Target, YCII-related domain-containing protein: MSSEEEAVLSEHFERLKKALADGVLILAGPCLDGEFGIVIFRARSDEEAKEFMENDPAVKQGIMTAELHPFRVSLIENQQSRDFT

Starting binder, a 73-residue minibinder: MSRRRLSPRDRRIRELAAEILRLMNERPKGGPPPEELFERIAQLIAVLSPGEDVAVYFFRPAPGRPRDAVAYA

Co-folded model of the target and the binder:
């Protein structure tokens, strides 16, 4: 990984730490094998959620790809039914 | 442990977060996130807010990037 990429990833982590301190971030962390990570956070609308994701420095700089997941769209109890198994 | 008066809700949140992390690391190598992971995420969202106040995004290394890029999350 280049020094520039490391700087962007550090900014990504620092942004998440600030979001945690501000009460926005609920949980973030990677798989130990590096296959993917998750970010669970407070957002009041689809637009706010998309903006938060797209402003992630690692996503903006193309070091990571990200996809917003539909879980929060439905809300309320077990809306996704059961499991994907 | 210092947080002596965790509400039942806060305790449930911590339990769900721990289970989410466990499920992320127990999946088959290179496989998709296990479906049980999504169920636990949905349960966490339901505990935190009965509305649309919580969202989730997944991130992964862009094609051709090393996996250690994700470790910075």
């Amino acid at each position: 990984m280049s020094s520039e990429e490391e700087a962007v990833l550090s900014e990504h982590f620092e942004r998440l730490k600030k979001a945690l301190a501000d009460g926005v971030l609920i949980l973030a962390g990677p798989c130990l094998d590096g296959e993917f990570g998750i970010v669970i956070f407070r957002a009041r609308s689809d637009e706010e959620a998309k903006e938060f994701m797209e402003n992630d420095p690692a996503v903006k700089q193309g070091i990571m790809t990200a996809e917003l997941h539909p879980f929060r769209v439905s809300l309320i109890e077990n809306q996704q039914s059961r499991d994907f198994t | 442990m210092s947080r002596r008066r965790l509400s039942p809700r806060d305790r449930r949140i911590r339990e769900l977060a721990a289970e989410i992390l466990r499920l992320m690391n127990e999946r088959p190598k290179g496989g998709p996130p296990p479906e049980e992971l999504f169920e636990r995420i949905a349960q966490l969202i339901a505990v935190l807010s009965p509305g649309e106040d919580v969202a989730v995004y997944f991130f992964r290394p862009a094609p051709g990037r090393p996996r250690d890029a994700v470790a910075y999350a």

What does the binder face? Mostly a greasy surface on the target's strands, including I26, L27, I38, V39, I40 and F41, with F52 and M53 on a nearby helix. Beside it runs a loop from C31 to F36 that carries two acids, D33 and E35. More acids, E5 and E6, sit on another helix near M1 and L9. The starting binder lays a strand, residues 54 to 60, along this surface and flanks it with helices.

How firm is the evidence? Structures and outcomes alike are computed by a structure prediction model, and no experiment has confirmed them.

Each round tests its swaps on the current lead, the best design so far.

## Round 1: D53→P + A69→V

What happens when a loop acid becomes proline and a helix alanine becomes valine? The binder's D53 shares a backbone hydrogen bond with the target's A43, while A69 rests against L9.

The pair comes out ahead in the prediction, and both swaps join the current lead. P53 keeps the bond to A43, and V69 lightly meets M1, L9, I63 and M64. Valine's extra greasy surface may help there, but the contacts don't show which swap matters more.

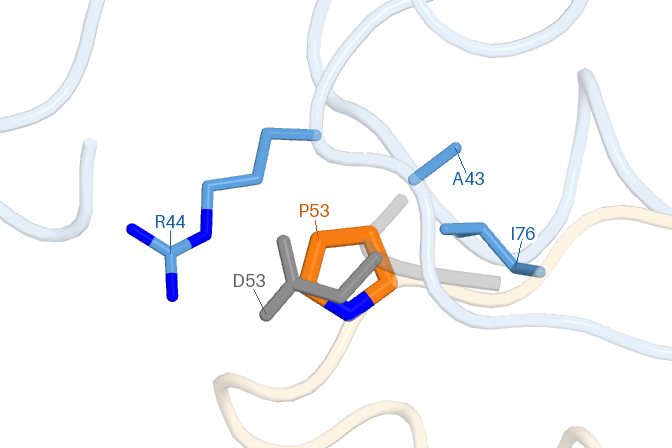
Close-up of D53→P, with the old side chain in gray, the new one in orange and target residues A43, R44 and I76 in blue. Dashes in these pictures mark polar contacts in a single prediction; some don't hold up in repeat predictions, and the text doesn't count them.

## Round 2: R60→I + A62→R

Can the end of the binder's strand trade its charge for grease while the next loop does the reverse? R60 lies against the target's F36 and pairs through its backbone with T65. A62 pairs the same way with I63 and nestles against I63 and M64.

This one falls far behind in the prediction, and the lead stands. The model no longer settles on a way for the two proteins to dock, so there are no new contacts to read. A long, charged arginine may be too much where a small alanine met I63 and M64, though R60→I could share the blame.

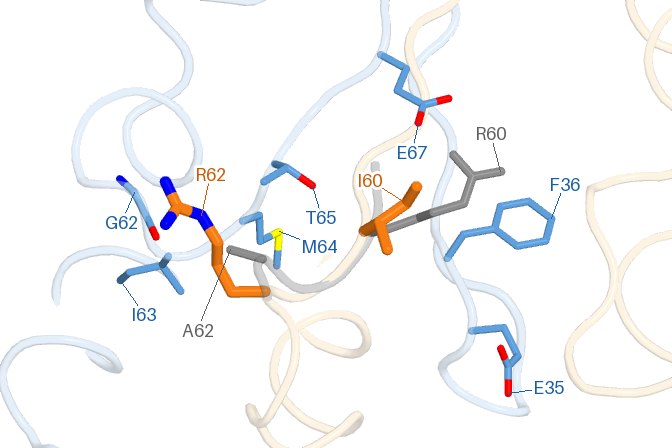
Close-up of R60→I and A62→R, with target residues including E35, F36, I63, M64 and T65.

## Round 3: V54→A + A71→R

Does a smaller strand residue, paired with a much longer helix residue, suit this site? V54 leans on the target's I26. A71 only grazes P30, C31, L32 and G34.

In the prediction the design comes out ahead, and both swaps are carried forward. A54 keeps only light contacts, whereas R71 hydrogen-bonds to the backbone of L32 and D33 and lies along D33 and G34. Arginine's positive charge probably suits the acidic D33, even though R27 loses its own salt bridge there.

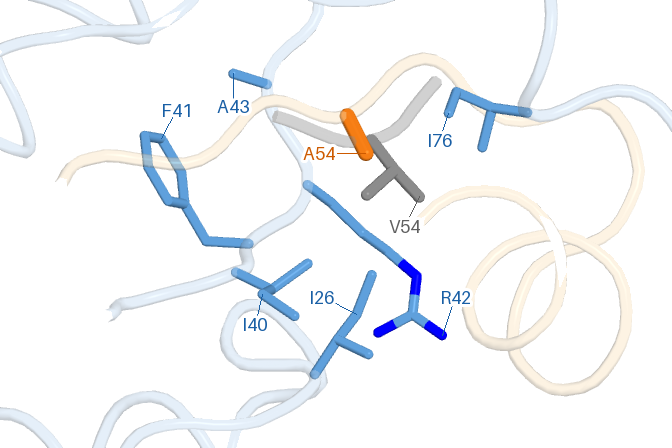
Close-up of V54→A, with target residues I26, I40, F41, R42, A43 and I76.

## Round 4: N25→Y + E39→Y

What do two tyrosines do on the binder's helices? N25 hydrogen-bonds to the backbone of the target's L32 and rests against that residue. E39 merely brushes the target's R72.

The double swap comes out behind in the prediction, so N25 and E39 stay. Y25 still covers L32 but no longer hydrogen-bonds to it, and Y39 picks up a hydrogen bond to E77. Losing asparagine's polar contact is a plausible cause, though the round can't separate the two.

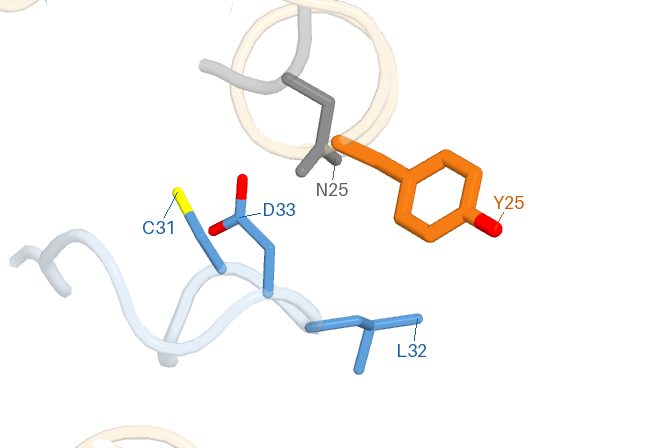
Close-up of N25→Y, with target residues C31, L32 and D33.

## Round 5: E52→Q + F58→N

Could the middle of the strand be polar? F58 presses on the target's F36, I38 and H69 and pairs through its backbone with E67. E52, in a loop, has only a faint contact with I76.

The prediction puts this far behind the current lead, which is kept. N58 holds the backbone pairing and gains a hydrogen bond to H69, but its packing against F36 and I38 is gone. A small polar side chain likely can't replace an aromatic ring among greasy neighbors.

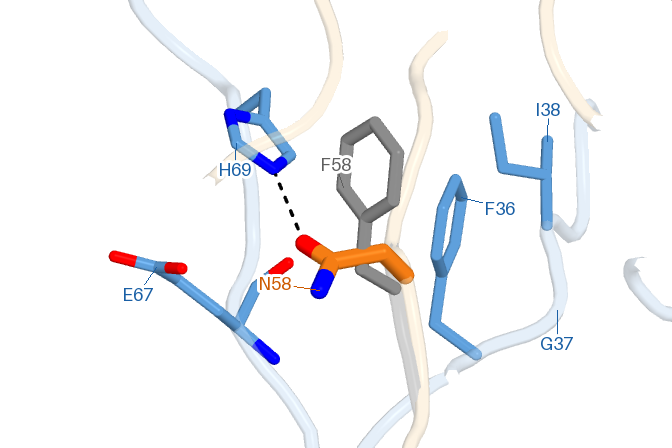
Close-up of F58→N, with target residues F36, G37, I38, E67 and H69.

## Round 6: L21→F + R27→K

Is there room for an aromatic ring on helix 1, and will lysine do in place of arginine? L21 just grazes the target's P30. R27 forms a salt bridge with E35 and lies against F36.

Both swaps move into the lead, because the design comes out ahead in the prediction. F21 now packs against L32, while K27 keeps only a light contact with E35. The larger ring probably covers more of the loop, and R60 takes up a salt bridge with E35.

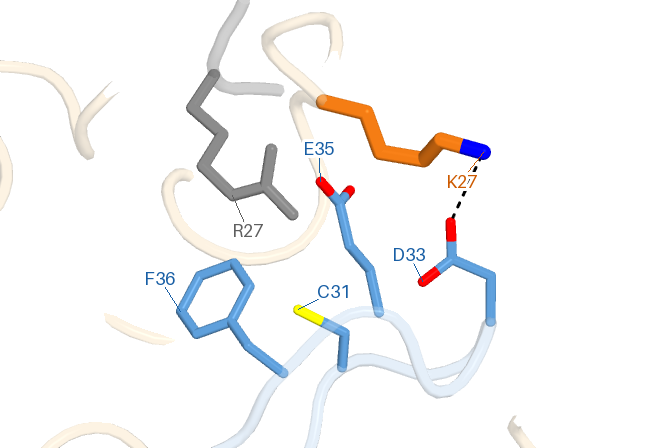
Close-up of R27→K, with target residues C31, D33, E35 and F36.

## Round 7: A55→K + V70→L

What if the strand's small alanine turns into lysine, and a helix valine grows by one carbon? A55 pairs through its backbone with the target's F41 and sits against it. V70 covers G34 and F36.

The result is far behind in the prediction, and neither swap is kept. The model loses its confident docking, leaving no contacts to compare. Lysine's length and charge may sit badly against F41, but V70→L isn't cleared.

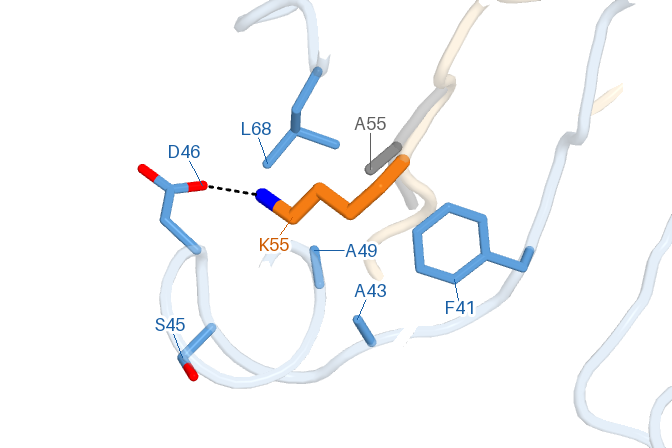
Close-up of A55→K, with target residues including F41, A43, D46, A49 and L68.

## Round 8: L44→K + R71→Q

Can helix 2 carry a charge here, and can R71 give one up? L44 presses against the target's I26 and L27. R71 hydrogen-bonds to the backbone of L32 and lies along L32, D33 and G34.

Again the prediction drops far behind, and the lead is unchanged. No dependable docking survives. A charged lysine is probably a poor match for I26 and L27, although the loss of arginine's charge near D33 may also count.

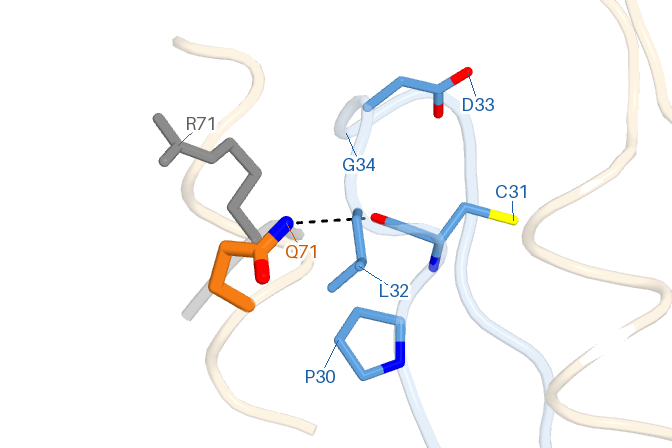
Close-up of R71→Q, with target residues P30, C31, L32, D33 and G34.

## Round 9: R60→S + A62→I

How about a short polar residue at 60 and a bulkier greasy one at 62? In the current lead R60 has a salt bridge with the target's E35, contact with F36 and backbone pairing with T65. A62 pairs with I63 and touches I63 and M64.

The swaps come out behind in the prediction and are dropped. S60 keeps F36 and T65, and I62 reaches I63, M64 and T65 but loses its backbone bond to I63. The missing charge pair with E35 may explain part of the drop.

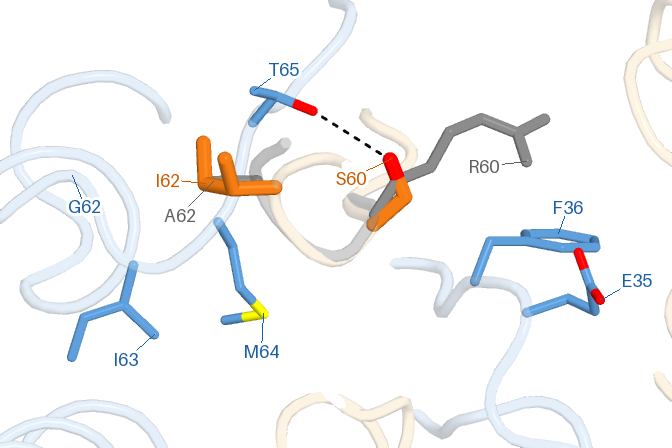
Close-up of R60→S and A62→I, with target residues E35, F36, G62, I63, M64 and T65.

## Round 10: I13→A + Y72→R

What can a positive charge do near the binder's tail? Neither I13 nor Y72 has a steady contact with the target in the current lead.

The design comes out ahead in the prediction, and both swaps are carried forward. A13 still touches nothing, while R72 lies against M1 and forms a salt bridge with E6. That pairing of opposite charges is the likeliest reason.

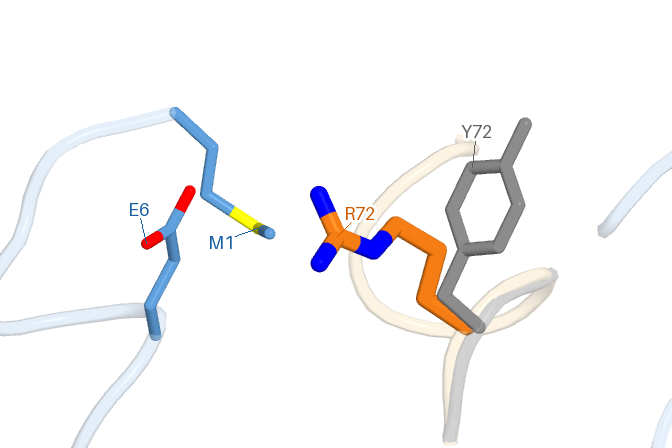
Close-up of Y72→R, with target residues M1 and E6.

## Round 11: K29→P + D68→E

Does one extra carbon on an acid matter, alongside a proline in the loop? D68 lightly meets the target's M1 and L9, and K29 has no steady contact.

The prediction calls it level, so the lead stays as it is. E68 packs against M1 and P29 brushes E35, but R72 loses its salt bridge with E6. The gain and the loss may cancel.

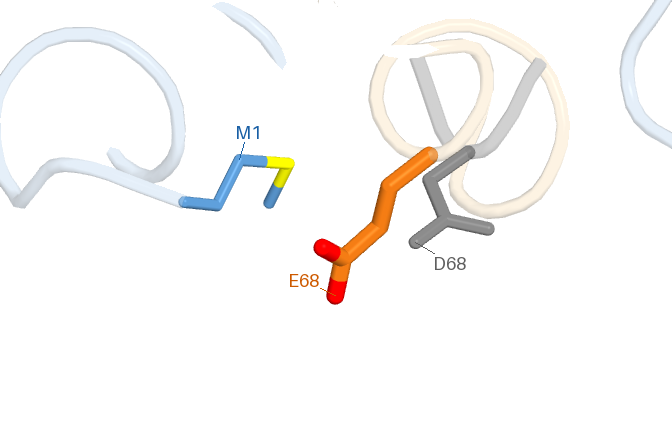
Close-up of D68→E, with target residue M1.

## Round 12: D10→E + D68→E

And the same change at 68, now with a longer acid at 10? D10 has no steady contact with the target; D68 has its light touch on M1 and L9.

Once more the prediction shows no real difference, and the lead is kept. E68 again packs against M1, and E10 touches nothing. One added contact seems too little to shift the outcome.

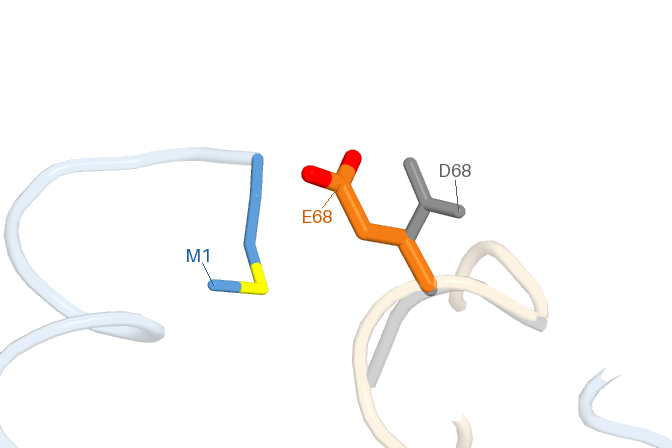
Close-up of D68→E beside target residue M1.

## Round 13: S7→T + D68→E

What if the partner is S7, which lies away from the target, while D68 starts from the same light contacts with M1 and L9?

Nothing separates this design from the lead in the prediction, and neither swap is adopted. E68 packs against M1, T7 stays clear of the target, and R72's salt bridge with E6 disappears as K29 gains one with D33. These shifts appear to balance.

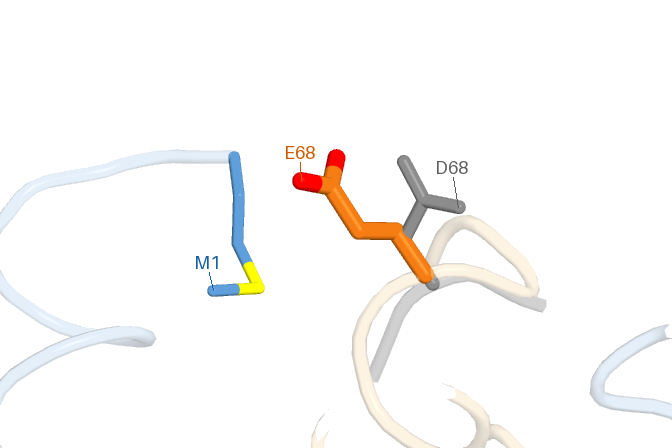
Close-up of D68→E, showing target residue M1.

## Round 14: K27→E + F59→L

Can position 27 reverse its charge while the strand loses a ring? K27 has a salt bridge with the target's E35 and contact with F36. F59 pairs through its backbone with G37 and packs against G37, I38, V39 and M64.

This lands far behind in the prediction, and the lead holds. E27 has no steady contact, and L59 keeps its backbone pairing but packs only against M64. Glutamate has the same charge as E35, which probably hurts, as may the lost ring.

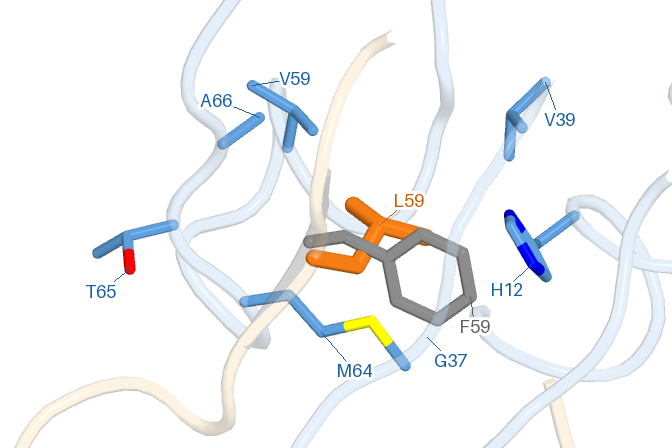
Close-up of F59→L, with target residues including G37, V39, M64 and T65.

## Round 15: P53→N + P61→E

Are the two prolines replaceable by polar residues? P53 pairs through its backbone with the target's A43 and rests on R44. P61 makes light contact with G34, E35, I63, M64 and T65.

The prediction places the pair behind, and both prolines remain. N53 keeps the A43 bond and adds one to the backbone of R44, while E61 still skims I63, M64 and T65. These contacts don't explain the drop.

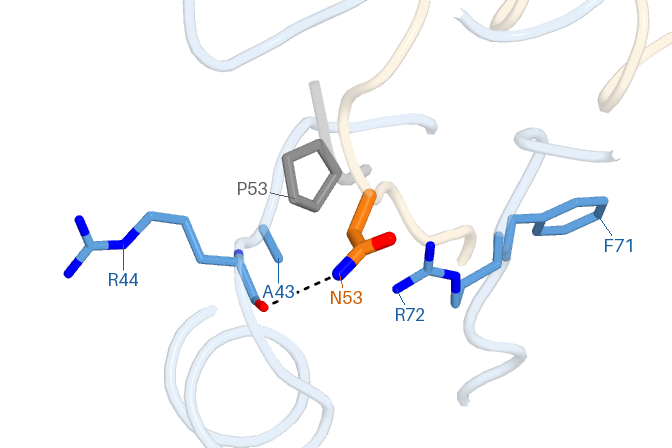
Close-up of P53→N, with target residues A43, R44, F71 and R72.

## Round 16: F38→H + Y57→R

What if two aromatic residues give way to histidine and arginine? F38 sits against the target's H69. Y57 hydrogen-bonds to D56, pairs through its backbone with V39, and packs against V39, F41, F52, M53, D56, A66 and L68.

Far behind, says the prediction, and the lead is retained. H38 shifts to F71, and R57 keeps its backbone pairing but packs only against F41, M53 and L68. A charged chain is probably a weak stand-in for tyrosine's ring among so many greasy residues.

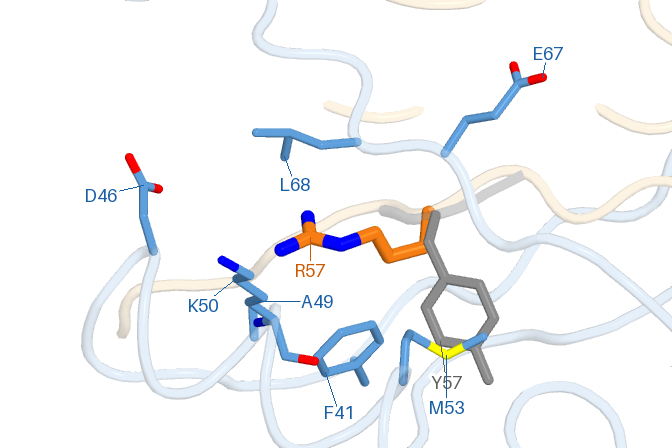
Close-up of Y57→R, with target residues including F41, A49, M53 and L68.

## Round 17: F21→L + A54→V

What if two positions return to their starting residues? F21 packs against the target's L32, and A54 lightly touches I26, F41, R42, A43 and F71.

The reversal falls far behind in the prediction, so F21 and A54 stay. V54 regains I26, yet L21 has no steady contact. Losing the ring over L32 is a likely factor, though the two swaps came together.

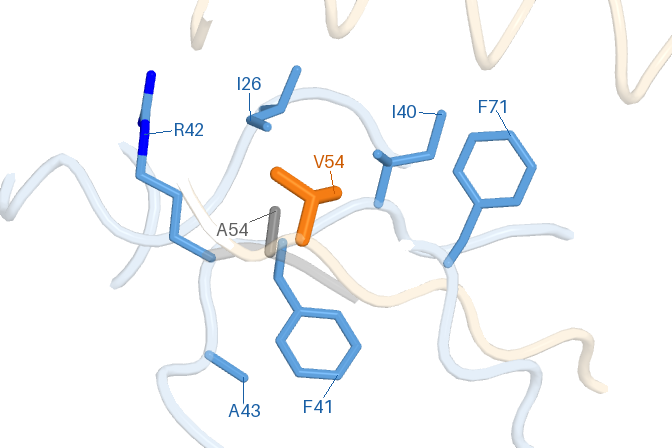
Close-up of A54→V, with target residues I26, I40, F41, R42, A43 and F71.

## Round 18: A55→E + R71→Y

Does an acid fare any better at 55, with a ring at 71? A55 pairs with and packs against the target's F41, and R71 lies on L32.

It comes out behind in the prediction, and the lead is unchanged. E55 keeps F41 and reaches A49, but sits near D46, which has the same charge. Y71 still covers L32. That repulsion may contribute.

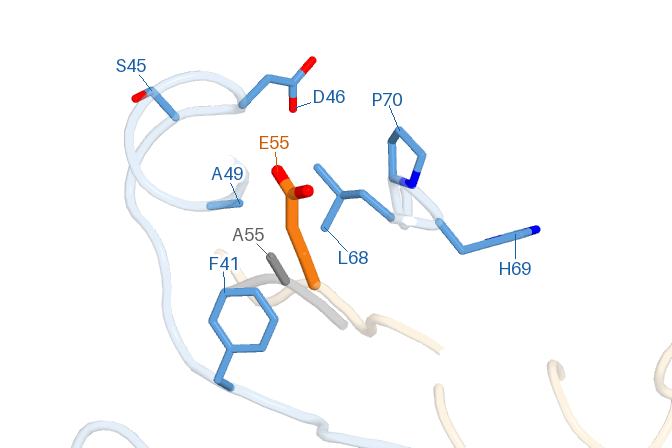
Close-up of A55→E, with target residues including F41, D46, A49 and L68.

## What does this target want from a binder?

The best design carries the swaps from rounds 1, 3, 6 and 10, and is predicted to be far better than the start: MSRRRLSPRDRRARELAAEIFRLMNEKPKGGPPPEELFERIAQLIAVLSPGEPAAVYFFRPAPGRPRDVVRRA

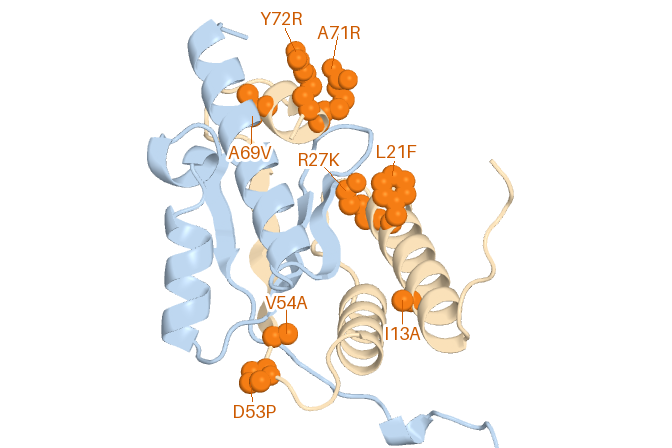
The whole final complex, with the target in pale blue, the binder in pale orange and the side chains that differ from the start as orange spheres.

Which positions carry the interface? In the model, the strand from 55 to 59 does much of the work. The predictions favor aromatic rings at 57, 58 and 59, over the target's greasy strands. Each replacement there fell far behind even with its backbone pairing intact, though always alongside another swap. Position 55 seems to want a small, uncharged residue: both lysine and glutamate lost ground.

What suits the edges? Positive charge, near the target's acids. Arginine at 60 and 71 and lysine at 27 fit beside D33 and E35, and arginine at 72 can reach E6. Phenylalanine at 21 and asparagine at 25 suit L32, one by size, the other by a polar contact.

What is best avoided? Probably charge at 44, facing I26 and L27, an acid at 27, and anything bulkier than alanine at 62. Because every round joined two swaps, these remain leanings, not isolated effects. Lengthening the acid at 68 made no real difference in three different pairings.